# A helical minibinder against Bacteroides serine O-acetyltransferase

The starting design is a 64-residue minibinder that lays its second and third helices against a surface of Bacteroides serine O-acetyltransferase made mostly of loops. All structures and outcomes described here come from model predictions, not from experiments.

Target sequence: MEVIRCIFFLMRSFPCFLIYWSLNADTKLLIQGDINRYGKKDTILSLHELLLNNPVFRRLFYVRIITESVIKYRMARWCYRPLDSLEISSTTGLIGRGLMVMHGYSTIIFCHSMGKNCTVYQNVTIGRGKKINGIDVPIIGDNVTIYAGAIVIGGVHIGDNVKIGAGAVVVKDVPENTTVVGGTIRMIKQE

Starting binder sequence: MIDELADLAARYEADPDSEELYRRFLRLYRRLMNDDDISPATRKKIKEIFRRFERRRGQARERR

Predicted structure:
């Protein structure tokens, strides 16, 4: 069923194929990395399959395009409706390739910059907070994983290979290769 | 290309109103960070140049 549906609707993606082919090599590399995070080869059929079936991928695809060209974005955005509750932006436009947003519902990514191959779950807030050296949104490294419900705010630096546990609130720098966990549960016996 | 990145940073510090120099810096940084052939040590150096540049830029703009 999925394969037959995919082939049948190839023409729906055709305007996005045209825009994709027109993109700069650097932008194509970002999108190819994004496709690769789904375990797929970076072929036009993989792009079509993701656009057809994945509203989260649609959001990132349009973000990659608008970062290069508002005009190309305006031409492409009508092909597919992205996940409405997912927002992705950065003050520098520097979001590395291979961003994987898992589920994506109610996730806001507003960073200064983000490295390659990061993973961000649903109900995550990355955004504005305390200004540190004139920067008030997070600088996020490579291979960072941010689990569901976590909050990362302010001009903090998140090092490479950091894992931020579900529900954790991060308002300070996190060194590379570190796992941040949220508060320990408390069990209070009912009387 | 790492020398070119450092040169763009220095040139921007000399002309901080130049949106073109800032854009060129960001574009080169993006290209370098997408390059898989760069060693981890060199990649770390590139990130340090970027972090220092953005910190200085942020501090300069904060003074206003």
């Amino acid at each position: 069923m999925e394969v037959i549906r995919c082939i049948f609707f190839l023409m729906r993606s055709f305007p996005c194929f045209l825009i994709y082919w027109s993109l700069n090599a650097d932008t194509k590399l970002l999108i190819q990395g994004d496709i690769n995070r789904y375990g797929k080869k970076d072929t036009i059929l993989s792009l079509h399959e993701l656009l057809l079936n994945n509203p989260v991928f649609r959001r990132l695809f349009y973000v990659r395009i608008i970062t290069e060209s508002v005009i190309k974005y305006r031409m492409a955005r009508w092909c597919y409706r992205p996940l409405d509750s997912l927002e992705i932006s950065s003050t520098t436009g520097l979001i590395g390739r291979g961003l994987m947003v898992m589920h994506g519902y109610s996730t806001i990514i507003f960073c200064h910059s983000m490295g390659k191959n990061c993973t961000v779950y649903q109900n995550v807030t990355i955004g504005r907070g305390k200004k540190i050296n004139g920067i008030d949104v997070p600088i996020i490294g490579d291979n960072v994983t941010i689990y569901a419900g976590a909050i990362v705010i302010g001009g903090v630096h998140i090092g490479d290979n950091v894992k931020i546990g579900a529900g954790a609130v991060v308002v300070k720098d996190v060194p590379e290769n570190t796992t941040v966990v949220g508060g320990t549960i408390r069990m209070i016996k009912q009387e | 290309m790492i020398d070119e990145l450092a040169d763009l940073a220095a040139r921007y510090e000399a002309d901080p109103d130049s949106e073109e120099l800032y854009r060129r810096f960001l574009r080169l940084y993006r290209r370098l960070m997408n390059d898989d052939d760069i060693s981890p040590a060199t990649r770390k150096k590139i990130k340090e140049i970027f972090r220092r540049f953005e910190r200085r830029r942020g501090q300069a703009r904060e003074r206003r």

Tyr29 and Arg30 of the binder's helix 2 and Phe50 of its helix 3 gather around target Leu94. Nearby, binder Asp36 pairs with target Arg97, while binder Arg43, Lys44 and Lys47 form salt bridges to an acidic patch of target Asp142, Asp160 and Glu176. Further along, helix 3 passes target His112 and His157 and reaches the loop carrying Asn133.

## Around target Lys116 and Asp142

Round 1 makes p.Met33Gln in helix 2, and the prediction is essentially unchanged. Methionine only grazes target Arg97 and Asp142, and glutamine is similarly loose against Arg97 and the target's Met114 to Lys116 stretch. Binder Arg43 also loses its contacts with target Lys116 and Asp142. The starting design stays.

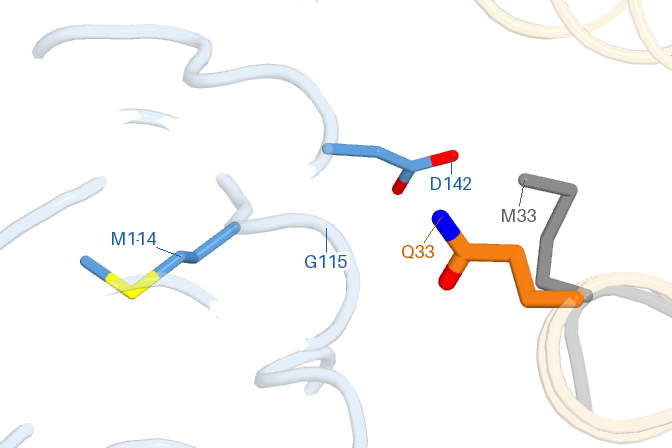
The p.Met33Gln site near target Met114, Gly115 and Asp142, with the old side chain in gray, the new one in orange and target residues in blue. These views use one predicted model apiece and draw its polar contacts as dashes; the text goes by what most predictions agree on, which may be fewer bonds.

Round 2, p.Arg43Trp in helix 3, comes out ahead in the prediction. Arginine forms a salt bridge with target Asp142, but also puts a positive charge beside target Lys116. Tryptophan still lies against that lysine and hydrogen-bonds to Asp142, so the gain plausibly comes from keeping both partners without the repulsion. Binder Asn34 also picks up contacts with target Asp26 and Leu29. This becomes the best design so far.

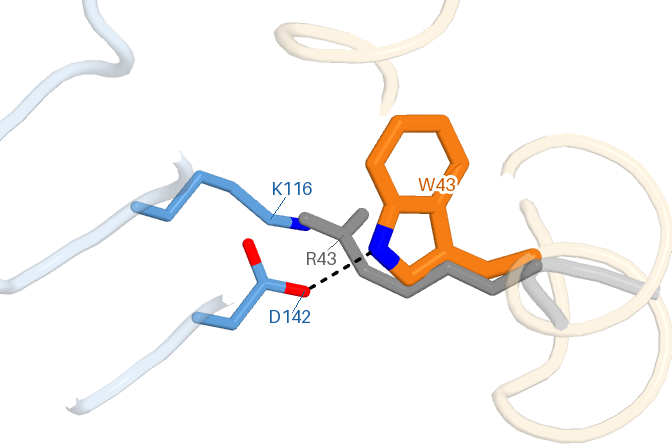
The p.Arg43Trp edit with target Lys116 and Asp142.

Round 3 repeats p.Met33Gln, now alongside Trp43, and the model finds the result more likely to bind. In this background methionine rests on target Leu94, whereas glutamine lies against target Lys116, and binder Arg31 gains a salt bridge to target Asp26. Removing Arg43 may have made room for the amide beside the lysine. The edit is kept, and it shows that a neutral substitution can be worth revisiting once a neighbor changes.

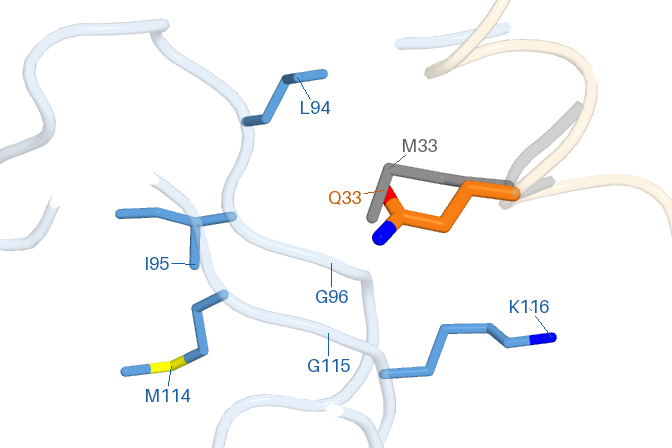
The p.Met33Gln edit between target Leu94 to Gly96 and Met114 to Lys116.

## Helix 2 and the far end of helix 3

In round 4, p.Arg27Leu makes no real difference to the prediction. Neither side chain at this helix 2 position has a lasting hold on the target, and Arg27 stays.

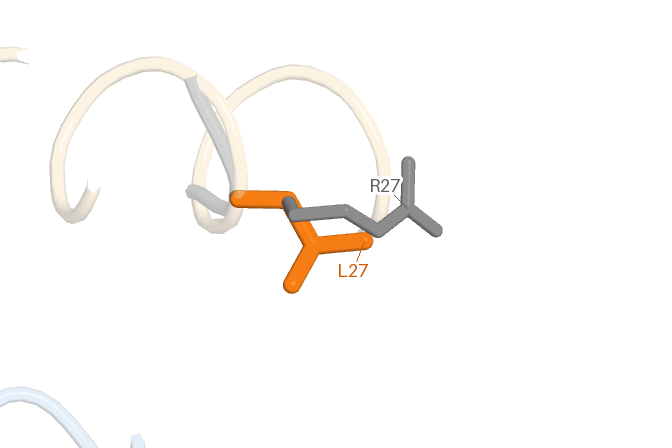
The p.Arg27Leu site, with no target residue close enough to draw.

Round 5 brings p.Gly58Tyr to helix 3 and falls far behind in the prediction. Glycine just brushes target Asn133 and Gly134. Tyrosine reaches Gly134 and hydrogen-bonds to target Lys131, but binder Gln59 loses a backbone hydrogen bond to Asn133, and binder Gln33 and Trp43 both leave target Lys116. The ring may shift the whole binder, trading established contacts for local ones. Gly58 remains.

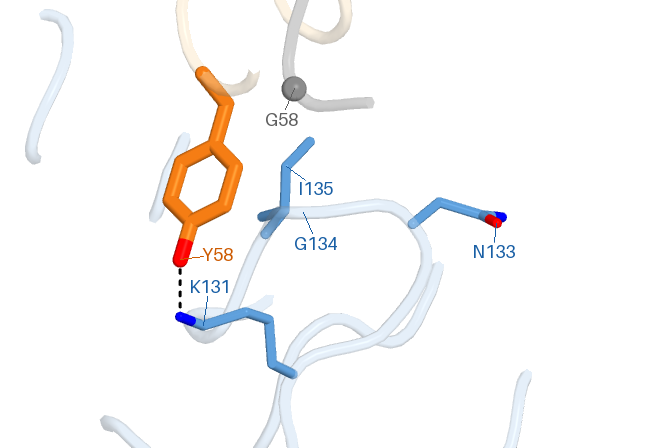
The p.Gly58Tyr edit beside target Lys131, Asn133, Gly134 and Ile135.

## From target Leu94 to the Asn133 loop

With p.Tyr29Ile in round 6, the binder is much less likely to bind, by the model. Isoleucine touches target Leu94 as tyrosine does, yet binder Gln33 and Trp43 again lose target Lys116, and new contacts with target Arg97 and Asp173 do not compensate. A shorter, β-branched side chain probably seats helix 2 differently. Tyr29 is retained.

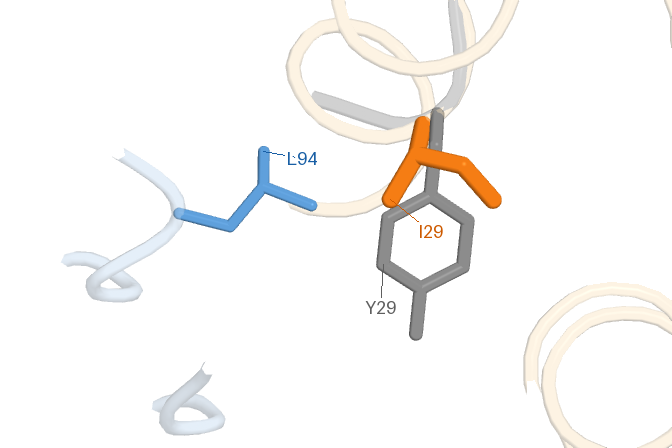
The p.Tyr29Ile edit next to target Leu94.

Round 7's p.Phe50Asp is expected to hurt badly. The phenyl ring nestles against target Leu94, His112 and Ser113, and with aspartate the model cannot place the binder reliably. Replacing a broad nonpolar surface with a small charged group, which is costly to bury, likely removes an anchor. The edit is dropped.

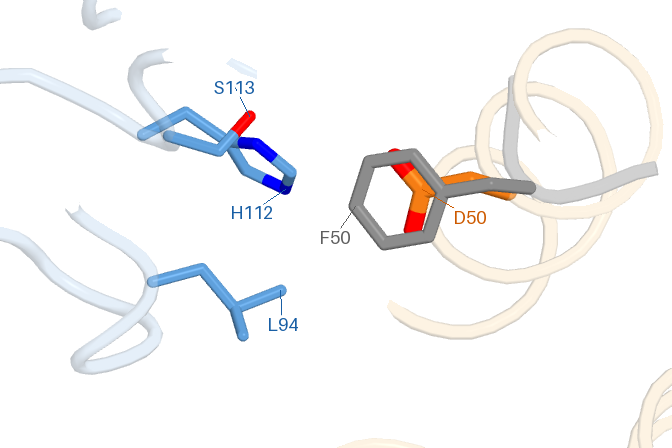
The p.Phe50Asp edit facing target Leu94, His112 and Ser113.

Round 8 introduces p.Arg55Tyr in helix 3 and moves ahead in the prediction. Arginine only skims target Asn133, while tyrosine settles against Asn133, Ile135 and Ile139. Covering those two isoleucines seems to outweigh the loss of binder Glu62's contacts with target Gly134 and binder Gln59's backbone bond to Asn133. Tyr55 joins Gln33 and Trp43 in the best design so far.

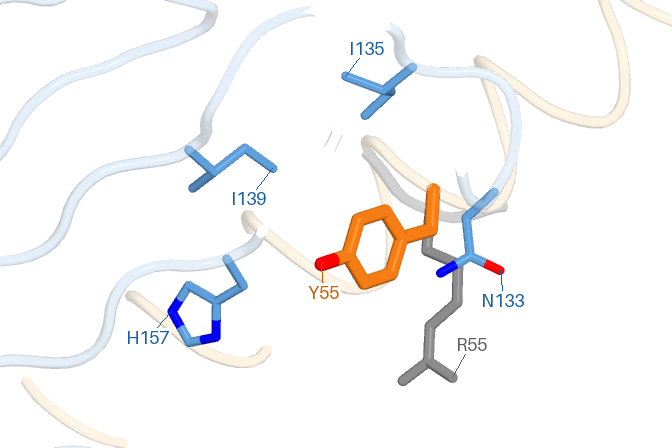
The p.Arg55Tyr edit among target Asn133, Ile135, Ile139 and His157.

In round 9, p.Phe50Trp lands far behind in the prediction. Tryptophan meets the same target residues as phenylalanine, but binder Glu54 moves its hydrogen bond from target His112 to His157. Binder Lys44 loses target Glu176, and binder Gln33 loses target Lys116. The larger ring apparently displaces its surroundings, which suggests that this site selects for size as well as nonpolar character. Phe50 stays.

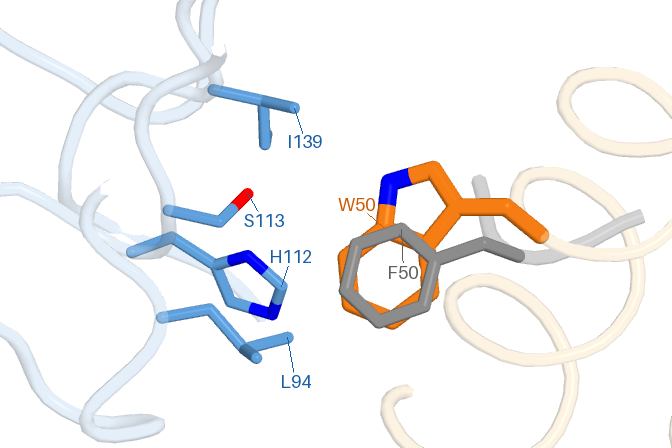
The p.Phe50Trp edit with target Leu94, His112, Ser113 and Ile139.

## Helix 1 and the Asn133 loop

Round 10, p.Asp7Ser, leaves the prediction about level. Both residues at this helix 1 position lack any consistent contact with the target, and the edit is not carried forward.

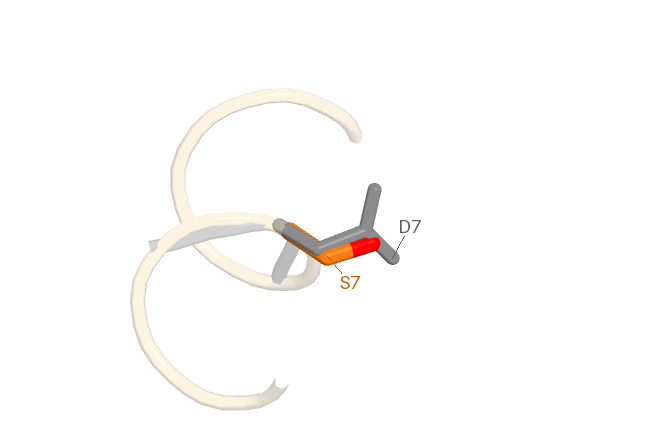
The p.Asp7Ser site, with no target residue near enough to show.

The edit in round 11, p.Tyr55Phe, makes the design far less likely to bind, by the model. Phenylalanine keeps target Asn133 but gives up Ile135 and Ile139. Binder Gln59 also releases Asn133, and binder Glu62 shifts from target Lys131 to Gly134. The two side chains differ only by a hydroxyl, so that group may help position the ring, although it shows no hydrogen bond to the target in the best design so far. Tyr55 stays.

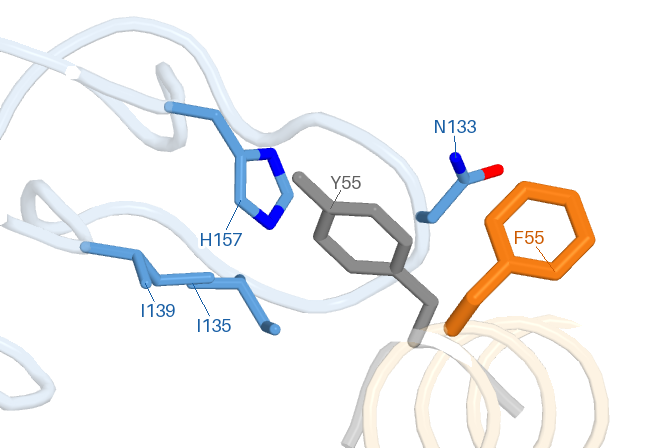
The p.Tyr55Phe edit near target Asn133, Ile135, Ile139 and His157.

Round 12 makes p.Tyr12Leu in helix 1, with no appreciable change in the prediction. Neither residue engages the target steadily. A few distant contacts rearrange, and binder Tyr55 now hydrogen-bonds to the backbone of target Gly155 and His157, hinting at partners for its hydroxyl. Tyr12 is kept.

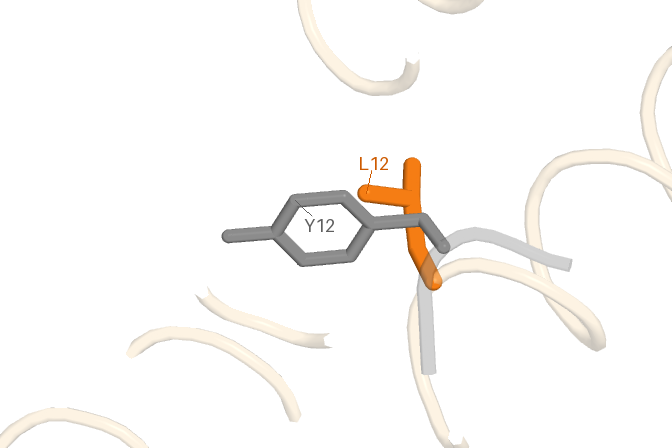
The p.Tyr12Leu site, with no target residue in drawing range.

## Along the faces of helices 2 and 3

In round 13, p.Asn34His in helix 2 is expected to hurt. Asparagine hydrogen-bonds to the backbone of target Asp26 and touches target Leu29. Histidine keeps Leu29 and the main-chain bond to target Arg97, and adds target Leu30, but loses the Asp26 bond. Next door, binder Gln33 loses a hydrogen bond to the backbone of target Met114. The compact amide seems to suit this polar network better, and Asn34 remains.

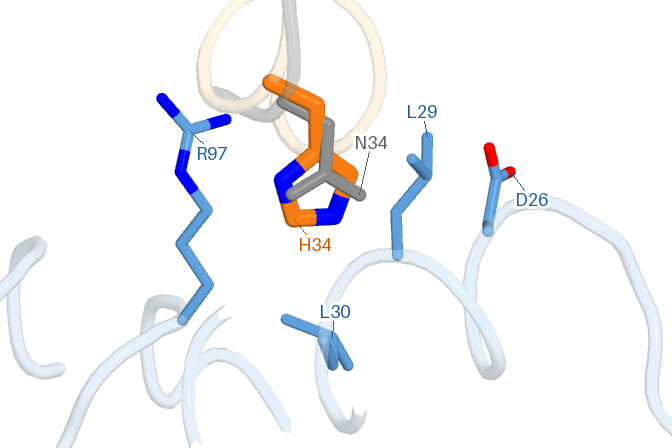
The p.Asn34His edit with target Asp26, Leu29, Leu30 and Arg97.

Round 14's p.Arg51Ile neither gains nor loses noticeably in the prediction. Both side chains lean on target His157 from helix 3, suggesting that this contact does not need a charge. Arg51 stays.

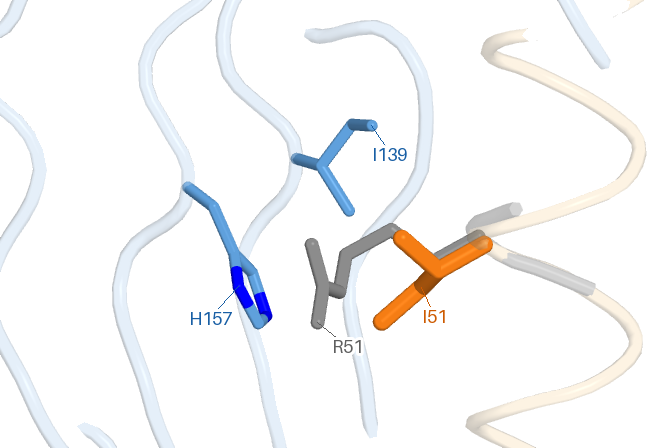
The p.Arg51Ile edit beside target Ile139 and His157.

Round 15 tries p.Tyr29Val, which comes out far behind in the prediction. Valine still reaches target Leu94, but binder Arg30 loses that leucine, binder Gln33 loses target Lys116, and binder Tyr55 loses target Ile135. As with isoleucine, merely touching Leu94 is not enough, and the tyrosine ring seems to help set the binder's overall position. The edit is discarded.

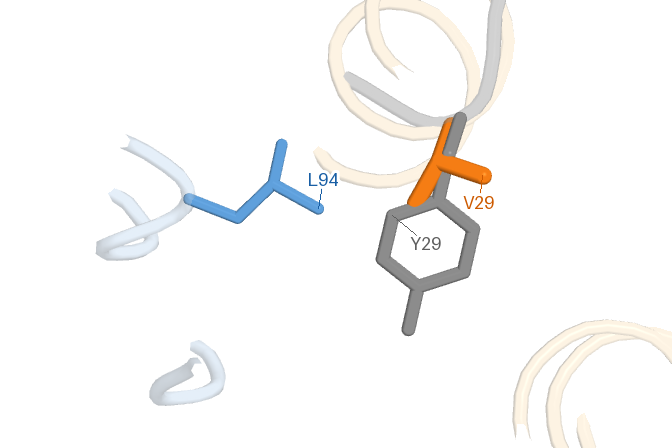
The p.Tyr29Val edit facing target Leu94.

Round 16, p.Gln33Leu, is expected to hurt severely. Glutamine hydrogen-bonds to the backbone of target Met114 and lies along target Lys116, whereas leucine leaves the model without a dependable binding arrangement. Lost polarity cannot be the whole explanation, since methionine is tolerated in earlier designs. Leucine's branched shape may also fit poorly where a slender, flexible chain can pass. Gln33 stays.

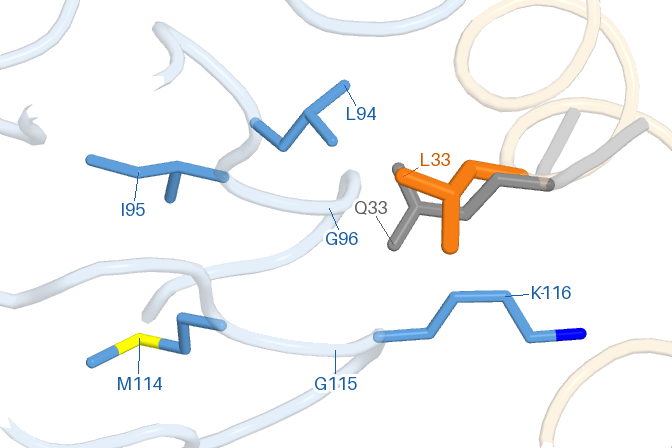
The p.Gln33Leu edit between target Leu94 to Gly96 and Met114 to Lys116.

With p.Tyr55Ile in round 17, the design is less likely to bind, by the model. Isoleucine touches target Asn133 but misses Ile135 and Ile139, and a restored hydrogen bond from binder Glu62 to target Gly134 does not make up for it. Like arginine and phenylalanine, it fails to cover the patch that tyrosine reaches. The contacts do not explain why it costs less than phenylalanine. Tyr55 remains.

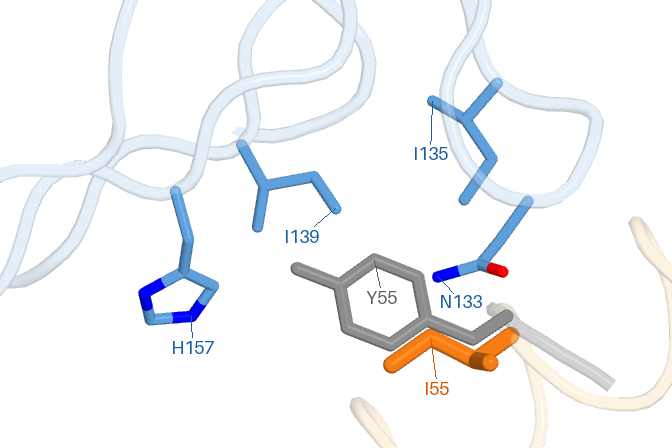
The p.Tyr55Ile edit with target Asn133, Ile135, Ile139 and His157.

## The whole interface

The best design overall is that of round 8, carrying p.Met33Gln, p.Arg43Trp and p.Arg55Tyr. It comes out far ahead of the start in the prediction, and its interface is modelled with confidence.

Final binder sequence: MIDELADLAARYEADPDSEELYRRFLRLYRRLQNDDDISPATWKKIKEIFRRFEYRRGQARERR

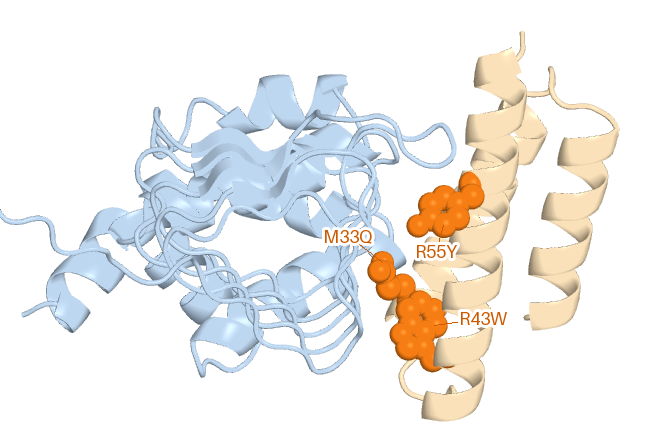
The final complex, with the target in pale blue, the binder in pale orange and the side chains that differ from the start as orange spheres.

The predictions favor a binder that holds target Leu94 between two aromatic rings, Tyr29 and Phe50. Beside target Lys116 they favor uncharged side chains that can still hydrogen-bond: Trp43 reaching target Asp142 and, in its company, Gln33 reaching the Met114 backbone. Binder position 55 does best with tyrosine, spread across target Asn133, Ile135 and Ile139, and position 34 with a small amide for the target Asp26 backbone. Salt bridges from binder Asp36, Lys44 and Lys47 persist in the final design, though no edit tests them.

The predictions argue against a positive charge at binder position 43, β-branched residues at 29, aspartate or tryptophan at 50, leucine at 33, histidine at 34, phenylalanine or isoleucine at 55, and a bulky ring in place of Gly58. The edits tried at positions 7, 12, 27 and 51 matter little. Against this target, a new contact is expected to help mainly when the binder can make it while staying seated on Leu94 and Lys116.